The target is an OmpR family DNA-binding response regulator from Actinomycetes, possibly a single domain of it: MRALLRRHDDGPPTLDLGERWLDVAGRRVVGGAEGPVELSGRECQLLHLFASHPRHVLTRDELRRRVFEDADSPGAVDTYVYYLRRKLGRGVVRTVRGLGYQMGSA

The starting binder is an antibody Fv: VH: QVQLVQSGAEVKKPGSSVKVSCKSSGGSIRSYWISWVRQAPGQGLDWMGGIIAKFRDTAYAQKFQGRVTISADIFSNTAYMELNSLTSEDTAVYFCARALDEVEDDILAVWGQGTTVTVSS VL: QSALTQPPAVSGTPGQRVTISCSGSDSNSISYEVNWYQQFPGTAPKLLIYSNNYRPSVVPDRFSGSKSGTSASLAISGLQSEDEAEYYCAASDNNSFVIVFGGGTQLTVL

Folding the sequences together gives this model.
């Protein structure tokens, strides 16, 4: 039950992803069999947002406003969702067609 | 309308290689997964692998790992599948298919017409 | 080694409702997003249902999909002779970019 075995709240915030945990300050996902998975700043911000609202479907516009700047390409949300899936598994973020994306299982 | 047009039928000898092309018209392939699926006579569909050119990334079914190479040329808007070390068990119709949405890999929305490859001595 | 099991054949008469099952073998109750394809002899497959229960606008509304746990179902109501075809379910693995097809189901309209 890895999802139930996170550190006590005396350290930096961690967010439960199911089988693994997001260490926000460290920009990494920990608790997996292959050791820590390092994230870029954008990847970490994006995953942090999904993990903070696990039941909400976040629209592309909403994700763009909260994680990306106007200077980023219009497809930046989709690109970074792809990067997260490549690093953490296809199921880490779920596509909700016609609406946006939602936290999946990590 | 996006259409995928594949190269023509091939007859090959055992031990040789085949390279099938899949040209897209009506839309760029750059941001879409292009998959290759084969169907031996009287058999089901068998996913071989795919490519997404935007990220220069490929995925292969374990069954074909090491024998298949999938590539894409964005300028000609064409994907390719090359299968090496052919045997009679590789006799099949080979399809290319484009994913429904950009970056998504799982929903094969647009299919080419298929390319029959016959391997016989 | 297909992770998706379909019956090899089903049959029905015009006007009936038939269902085609697609069962996963994963014991973790992981939700597959299941897609369905229709294939007539000598032609390429065609997308019929995607993401369990979404239907492309060109597909008649008598085709519907559902999923419960590791089992998915394609239902065809008001069966017509032109529905005679091979039907495949497909899913991707939640951890990788790999697509798996079921073995296919031949629908015969009697």
């Amino acid at each position: 039950m890895r999802a139930l075995l996170r550190r006590h709240d005396d350290g930096p915030p961690t967010l439960d992803l199911g089988e693994r945990w997001l260490d926000v300050a460290g920009r990494r996902v920990v608790g997996g069999a292959e050791g820590p998975v390092e994230l870029s700043g954008r990847e970490c911000q994006l995953l942090h947002l999904f993990a903070s609202h696990p039941r909400h479907v976040l629209t592309r516009d909403e994700l763009r406003r909260r994680v990306f700047e106007d200077a980023d390409s219009p497809g930046a949300v989709d690109t970074y969702v792809y990067y997260l899936r490549r690093k953490l598994g296809r199921g880490v973020v779920r596509t909700v067609r016609g609406l946006g994306y939602q936290m999946g299982s990590a | 309308q996006v259409q995928l047009v594949q190269s023509g039928a091939e007859v090959k000898k055992p031990g040789s290689s085949v390279k099938v092309s899949c040209k897209s018209s009506g839309g760029s392939i750059r941001s879409y997964w292009i998959s290759w699926v084969r169907q031996a006579p009287g058999q089901g569909l068998d996913w071989m692998g795919g490519i997404i050119a935007k990220f220069r990334d490929t995925a292969y079914a374990q069954k074909f790992q090491g024998r298949v190479t999938i590539s894409a040329d964005i300028f000609s808007n064409t994907a390719y599948m090359e299968l090496n070390s052919l045997t009679s068990e590789d006799t099949a119709v080979y399809f290319c298919a484009r994913a429904l949405d950009e970056v998504e890999d799982d929903i094969l929305a647009v299919w080419g017409q298929g390319t029959t490859v016959t391997v016989s001595s | 080694q297909s992770a998706l099991t379909q019956p090899p054949a089903v049959s029905g008469t015009p006007g009936q409702r038939v269902t085609i099952s697609c069962s996963g073998s994963d014991s973790n109750s992981i939700s597959y997003e299941v897609n369905w394809y229709q294939q007539f002899p000598g032609t390429a497959p065609k997308l019929l249902i995607y993401s369990n229960n979404y239907r492309p606008s060109v597909v008649p509304d008598r085709f519907s999909g559902s999923k419960s746990g590791t089992s998915a179902s394609l239902a065809i109501s008001g069966l017509q002779s032109e529905d005679e075809a091979e039907y495949y379910c497909a899913a991707s693995d939640n951890n990788s970019f790999v697509i798996v097809f079921g073995g296919g189901t031949q629908l015969t309209v009697l």

The site is largely helical. Target Y82, with T79, V81 and Y83, offers a surface for packing, while R85, R86, R90 and the loop residue R97 supply positive charge. Target D78, G91 and the strand residues T95 and Y101 complete the site.

Binder residues are marked heavy or light and numbered sequentially along each chain, not by an antibody scheme. None of these binders has been made or tested, so all structures and binding effects are predictions. The starting design serves as the current lead.

## Trial 1: CDR-H2 and CDR-L3

With heavy I52->L / light S92->D / light D93->E / light S96->A, the predicted grip on the target loosens greatly. In the current lead, heavy I52 grazes target Y82, and all three light residues lie beside target R90. An extra acid near arginine looks attractive, but the variant has no reliable pose to show what goes wrong.

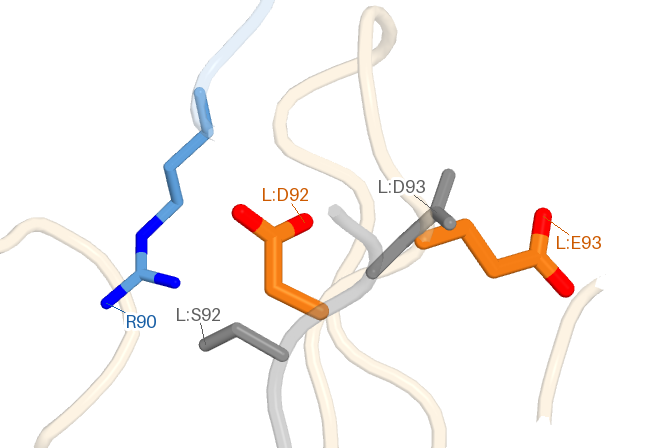
Light S92->D / light D93->E beside target R90, with old side chains gray, new ones orange and target residues blue. In every panel, a dashed line is a polar contact in that particular model; only those that persist from model to model count as bonds in the text.

## Trial 2: Charges in both CDR3 loops

If the binder carries heavy E104->D / heavy D105->R / light N94->E / light S96->D, it is expected to bind far less strongly. Heavy E104 and heavy D105 originally form salt bridges with target R85 and R90, respectively. Shortening one acid and reversing the other's charge may break both, although the new arrangement is uncertain.

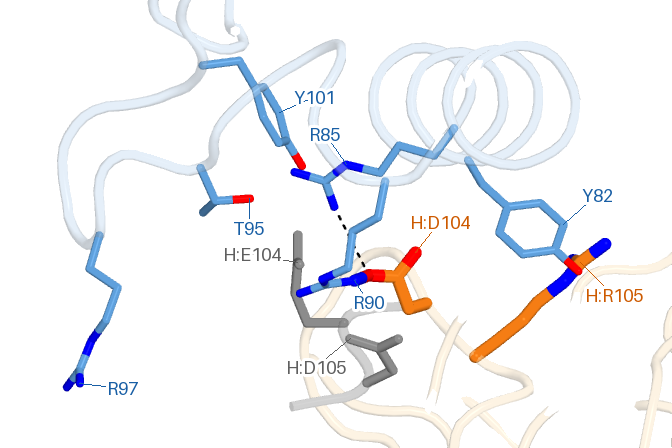
Heavy E104->D / heavy D105->R with target R85, R90 and T95.

## Trial 3: Aromatic and polar swaps

My read on heavy I52->Y / heavy I107->Q / light N94->T / light F97->S is a large predicted loss in affinity. Light F97 rests against target Y82 and R85, a surface that serine is probably too small to cover. With no dependable model of the variant, the other mutations remain suspects too.

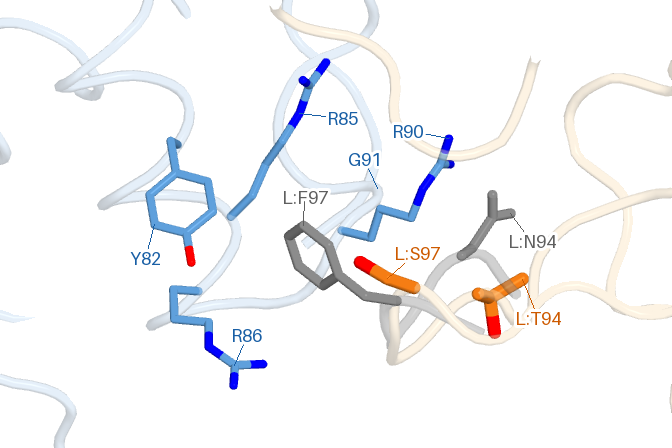
Light N94->T / light F97->S, laid onto the earlier pose, near target Y82, R85 and R90.

## Trial 4: Arginine at heavy 104

In our computational screen, heavy E104->R / light D93->G / light S96->D is predicted to weaken binding sharply. Heavy E104 pairs with target R85 and hydrogen-bonds to target T95, whereas the two light residues only brush target R90. Repulsion between arginines is a plausible cause, but no convincing pose emerges to confirm it.

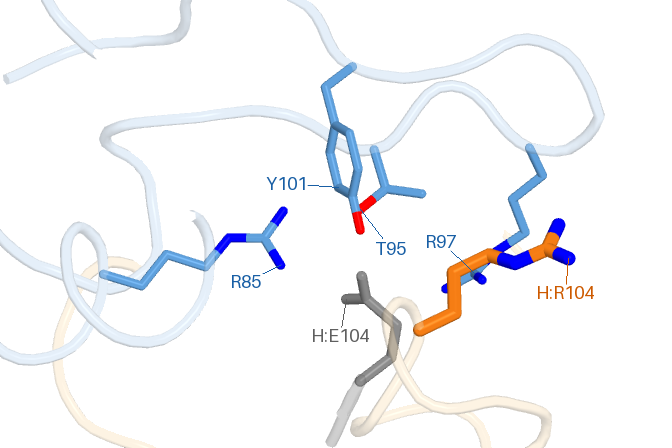
Heavy E104->R, laid onto the earlier pose, among target R85, T95, R97 and Y101.

## Trial 5: Two heavy aspartates

Heavy D57->L / heavy D101->V / light Y50->W / light N94->D greatly weakens predicted binding. Heavy D57 engages target Y82 and R86, while heavy D101 pairs with target R97, against which light Y50 lies. The variant cannot be placed confidently, but neither leucine nor valine can supply the original salt bridges.

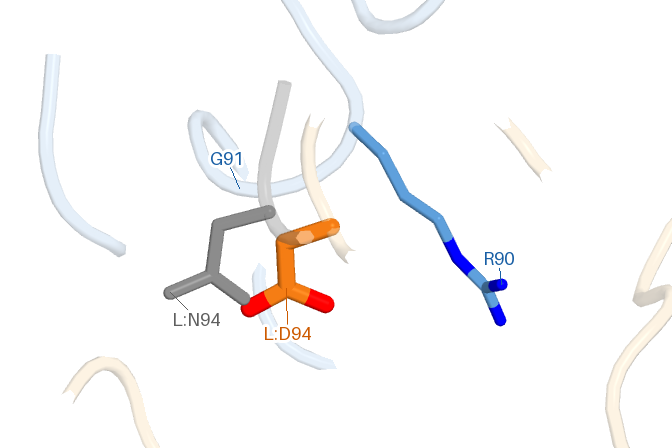
Light N94->D beside target R90 and G91.

## Trial 6: Heavy 57 and the light loops

The computed grip of the heavy D57->L / light S51->W / light D93->I / light N94->H variant loosens greatly. The acid facing target R86 disappears again, and a bulky ring replaces the serine that hydrogen-bonds to target R97. Either could matter, and the pose is too uncertain to decide.

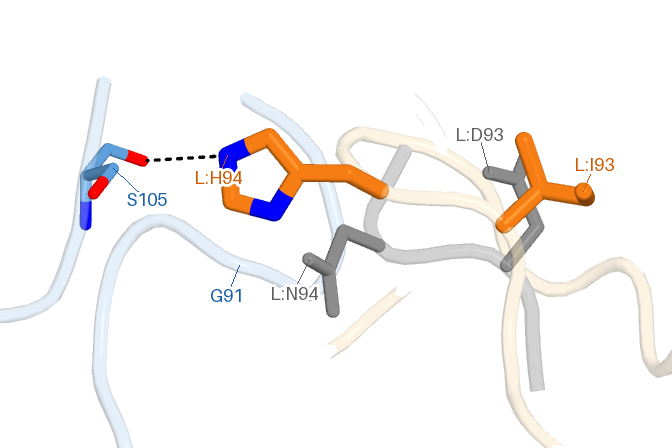
Light N94->H / light D93->I with target G91 and S105.

## Trial 7: CDR-H3 and light 97

Given heavy V103->I / heavy D105->P / heavy A109->D / light F97->Y, the binder is predicted to bind far more strongly. This variant becomes the current lead.

The larger heavy I103 keeps target Y82 and also reaches D78. Heavy P105 packs against target R90 in place of a salt bridge, and heavy E104 picks up that charge pairing. Light Y97 stays on target Y82 while shifting from R85 to R90. Heavy D109 makes no lasting contact.

Backbone hydrogen bonds appear between heavy F55 and target R86 and between light S96 and target R90. Meanwhile, heavy D57 loses its salt bridge and light N94 its backbone bond to target R90. Proline may favor a loop shape that suits the site, but no single mutation can take the credit.

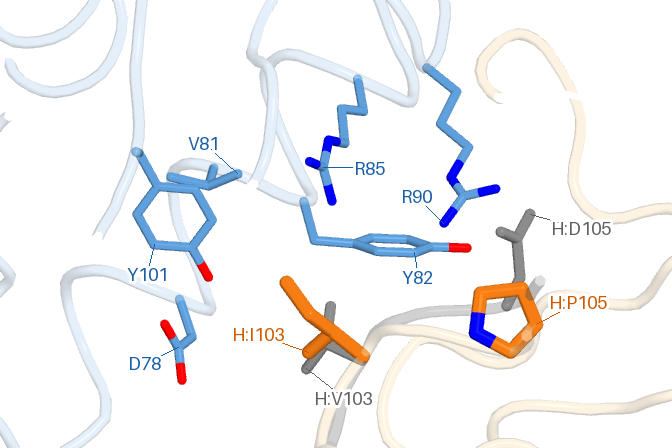
Heavy V103->I / heavy D105->P with target D78, Y82 and R90.

## Trial 8: Around target R90

For heavy P105->R / light S92->G / light N94->L / light S96->R, I read the prediction as a probable loss in affinity. The binder adopts a different pose. Heavy R105 meets target T79 and Y82 instead of R90, light L94 lies against target R86 and K87, and light G92 and light R96 make no steady contact. The added positive charges may be poorly tolerated beside target R90.

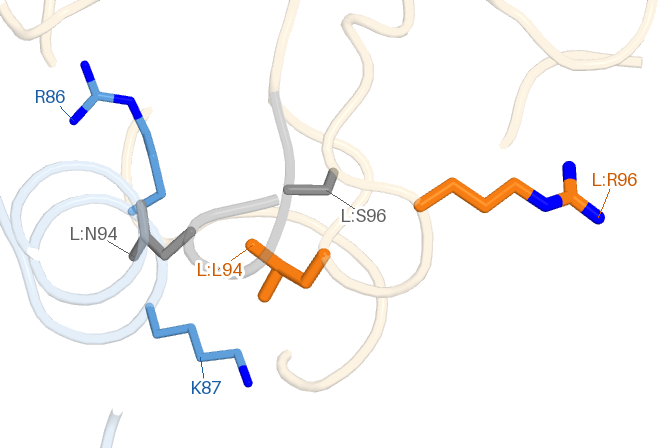
Light N94->L / light S96->R near target R86 and K87, with the old binder laid onto the new pose.

## Trial 9: Heavy 57 and CDR-L3

Our screen predicts that heavy D57->S / light N94->E / light S96->G weakens binding substantially. Heavy S57 keeps the hydrogen bond to target Y82 but loses the packing. Light E94 gains a backbone bond with target G91, yet backbone hydrogen bonds to target R90 vanish at light 93 and 96, as does the one between heavy F55 and target R86. These scattered losses probably outweigh the gain.

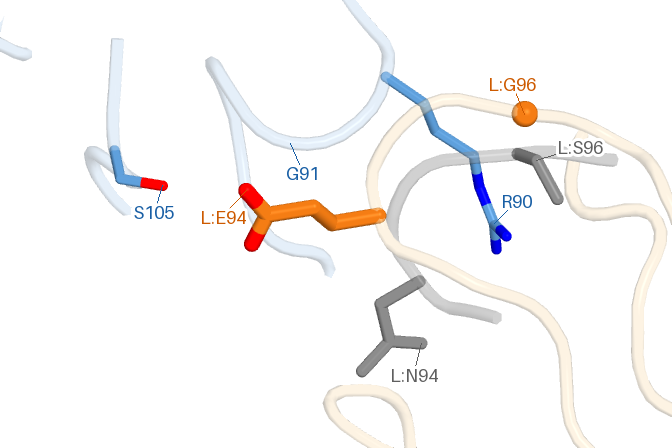
Light N94->E / light S96->G beside target R90 and G91.

## Trial 10: Side-chain size

Heavy F55->W / heavy D106->G / light S92->L / light N95->S severely weakens modelled binding. Heavy F55 fits against target T79, Y82 and Y83, where tryptophan may be too large. Glycine also removes an acid paired with target R90. Both explanations are tentative, since the variant finds no clear pose.

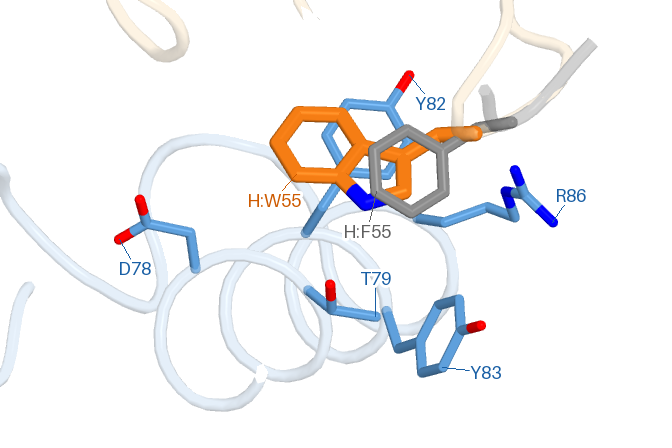
Heavy F55->W, laid onto the earlier pose, with target T79, Y82, Y83 and R86.

## Trial 11: Two light tyrosines

With heavy D57->E / light Y50->T / light Y97->R, the expected grip loosens greatly. The tyrosines cover target R97 and the target Y82 and R90 pair, respectively. Removing both rings plausibly costs packing, and the longer acid may fit target Y82 poorly, though the new contacts cannot be established.

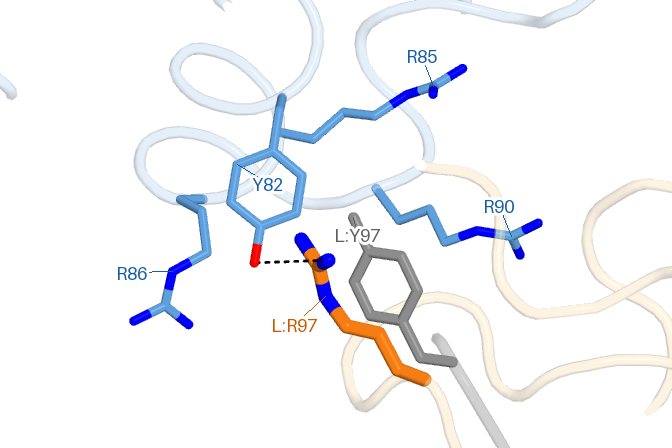
Light Y97->R among target Y82, R85, R86 and R90.

## Trial 12: Acids and heavy 103

If edited by heavy D57->V / heavy D101->Y / heavy I103->R / light N94->Y, the binder is predicted to hold far less strongly. Valine cannot keep the side-chain hydrogen bond to target Y82, nor tyrosine the salt bridge to target R97. Arginine might pair with target D78, but it replaces an isoleucine packed against target D78 and Y82. No trustworthy pose results.

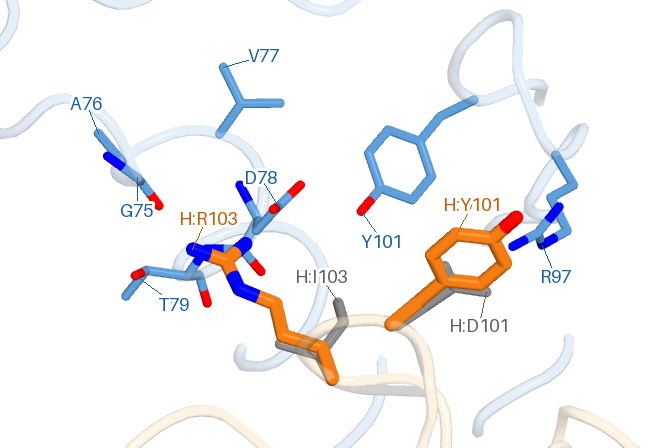
Heavy I103->R / heavy D101->Y, laid onto the earlier pose, near target D78 and R97.

## Trial 13: CDR-H3 and CDR-L1

My read on heavy E102->P / heavy I107->V / light I30->G is a predicted gain in affinity. This variant becomes the current lead.

Heavy E102 sits close to another acid, target D78, so neutral proline probably relieves repulsion. Heavy V107 grazes target R97 as isoleucine does, and light 30 stays off the target. Elsewhere, heavy D57 regains its salt bridge with target R86, heavy I103 reaches target V81, and heavy D106 pairs with target R97.

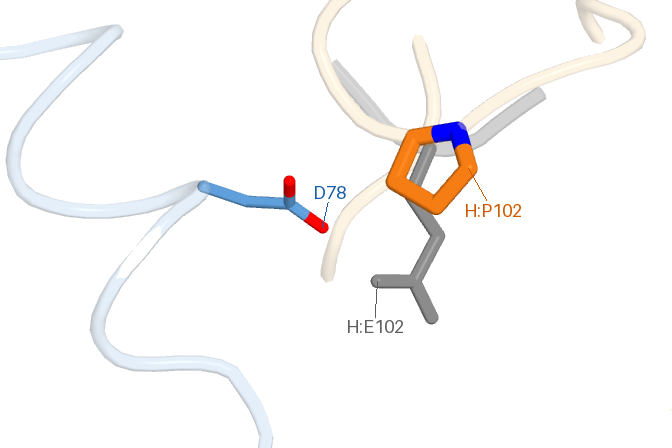
Heavy E102->P beside target D78.

## Trial 14: Outside the contact surface

Computationally, heavy S31->D / heavy L108->F / light S31->G is predicted to strengthen binding, and all three mutations join the current lead. None of these positions steadily touches the target before or after, so their own contacts do not explain the gain. Heavy E104 and heavy V107 now pack against target R97, which suggests an indirect adjustment of CDR-H3.

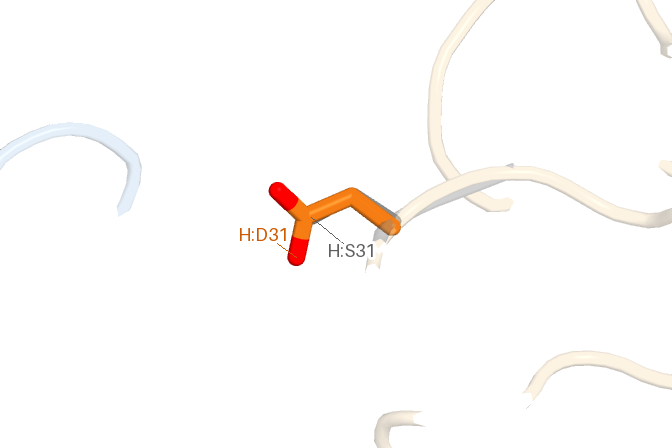
Heavy S31->D, with no target residue close enough to draw.

## Trial 15: CDR-H2 with light 51 and 97

Heavy K54->Q / heavy D57->Y / light S51->D / light Y97->W weakens predicted binding. Heavy Q54 preserves the hydrogen bond to target T79, light D51 gains a salt bridge with target R97, and light W97 adds contact with target R85. However, heavy Y57 merely leans on target R86, giving up that salt bridge and its hold on target Y82, and heavy F55 loses its backbone hydrogen bond. The CDR-H2 losses seem to dominate.

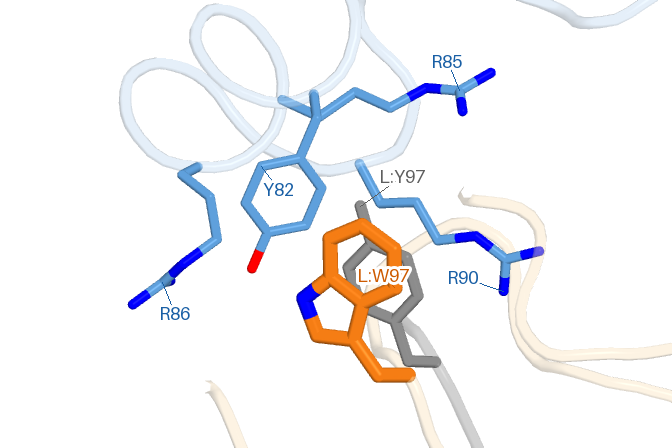
Light Y97->W with target Y82, R85, R86 and R90.

## Trial 16: Around target R97

The modelled grip of the heavy V107->P / light S51->D / light N95->F variant stays about the same, so the current lead stands. Light D51 gains packing and a salt bridge with target R97, but heavy P107 barely reaches that arginine and heavy D106 trades its salt bridge for a backbone hydrogen bond. Light F95 stays peripheral, and heavy I103 adds contact with target Y101. The exchanges appear to cancel.

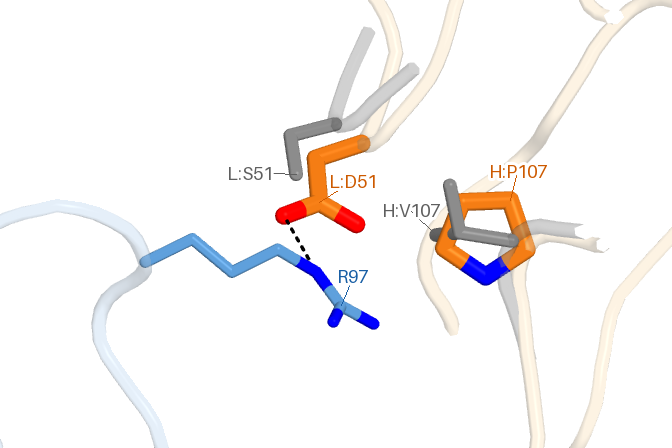
Light S51->D / heavy V107->P beside target R97.

## Trial 17: Nonpolar substitutions

With heavy D57->G / heavy D101->F / heavy I103->V / light S92->L, the binder is expected to bind far less strongly. Heavy G57 only brushes target Y82, and heavy V103 keeps target D78 but loses V81 and Y82. Heavy F101 and light L92 replace polar bonds to target R97 and R90 with simple packing. Heavy K54 and heavy F55 also shed contacts. New ones, including a salt bridge from light E33 to target R97, apparently cannot compensate.

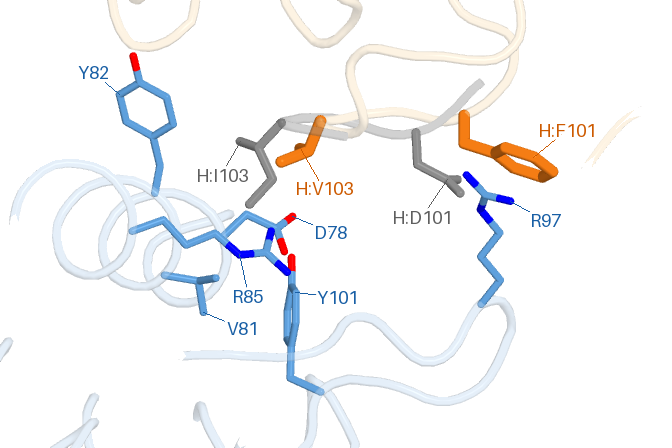
Heavy I103->V / heavy D101->F with target D78, V81, Y82 and R97.

## What the target wants

The best design carries the mutations of trials 7, 13 and 14 and is predicted to bind far better than the start: VH: QVQLVQSGAEVKKPGSSVKVSCKSSGGSIRDYWISWVRQAPGQGLDWMGGIIAKFRDTAYAQKFQGRVTISADIFSNTAYMELNSLTSEDTAVYFCARALDPIEPDVFDVWGQGTTVTVSS VL: QSALTQPPAVSGTPGQRVTISCSGSDSNSGGYEVNWYQQFPGTAPKLLIYSNNYRPSVVPDRFSGSKSGTSASLAISGLQSEDEAEYYCAASDNNSYVIVFGGGTQLTVL

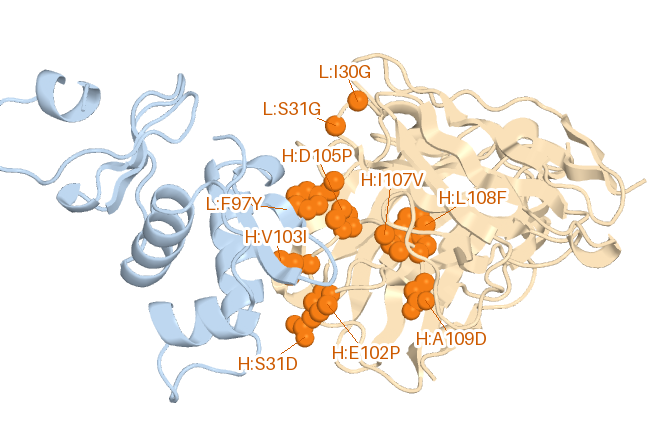
The final complex, with the target pale blue, the binder pale orange and side chains that differ from the start as orange spheres.

Because mutations always come in groups, preferences at single positions are inferences. The predictions favor aromatic and aliphatic side chains around target Y82: heavy W33, heavy I52, heavy F55, heavy I103 and light Y97. Beside this core, heavy K54 hydrogen-bonds to target T79.

They also favor acids facing the arginines, with heavy D57 at target R86, heavy E104 at target R85 and R90, and heavy D101 and heavy D106 at target R97. Light Y50 and heavy V107 add packing on target R97, while heavy P105 and hydrogen bonds from CDR-L3, mostly involving backbone, hold target R90 and G91. At heavy 102, next to target D78, a neutral residue looks preferable to an acid.

The predictions argue against replacing heavy D57, heavy D101 or heavy E104, introducing arginine at heavy 103 to 105, or removing the ring at light 97. A new salt bridge is not expected to help unless the surrounding contacts largely survive.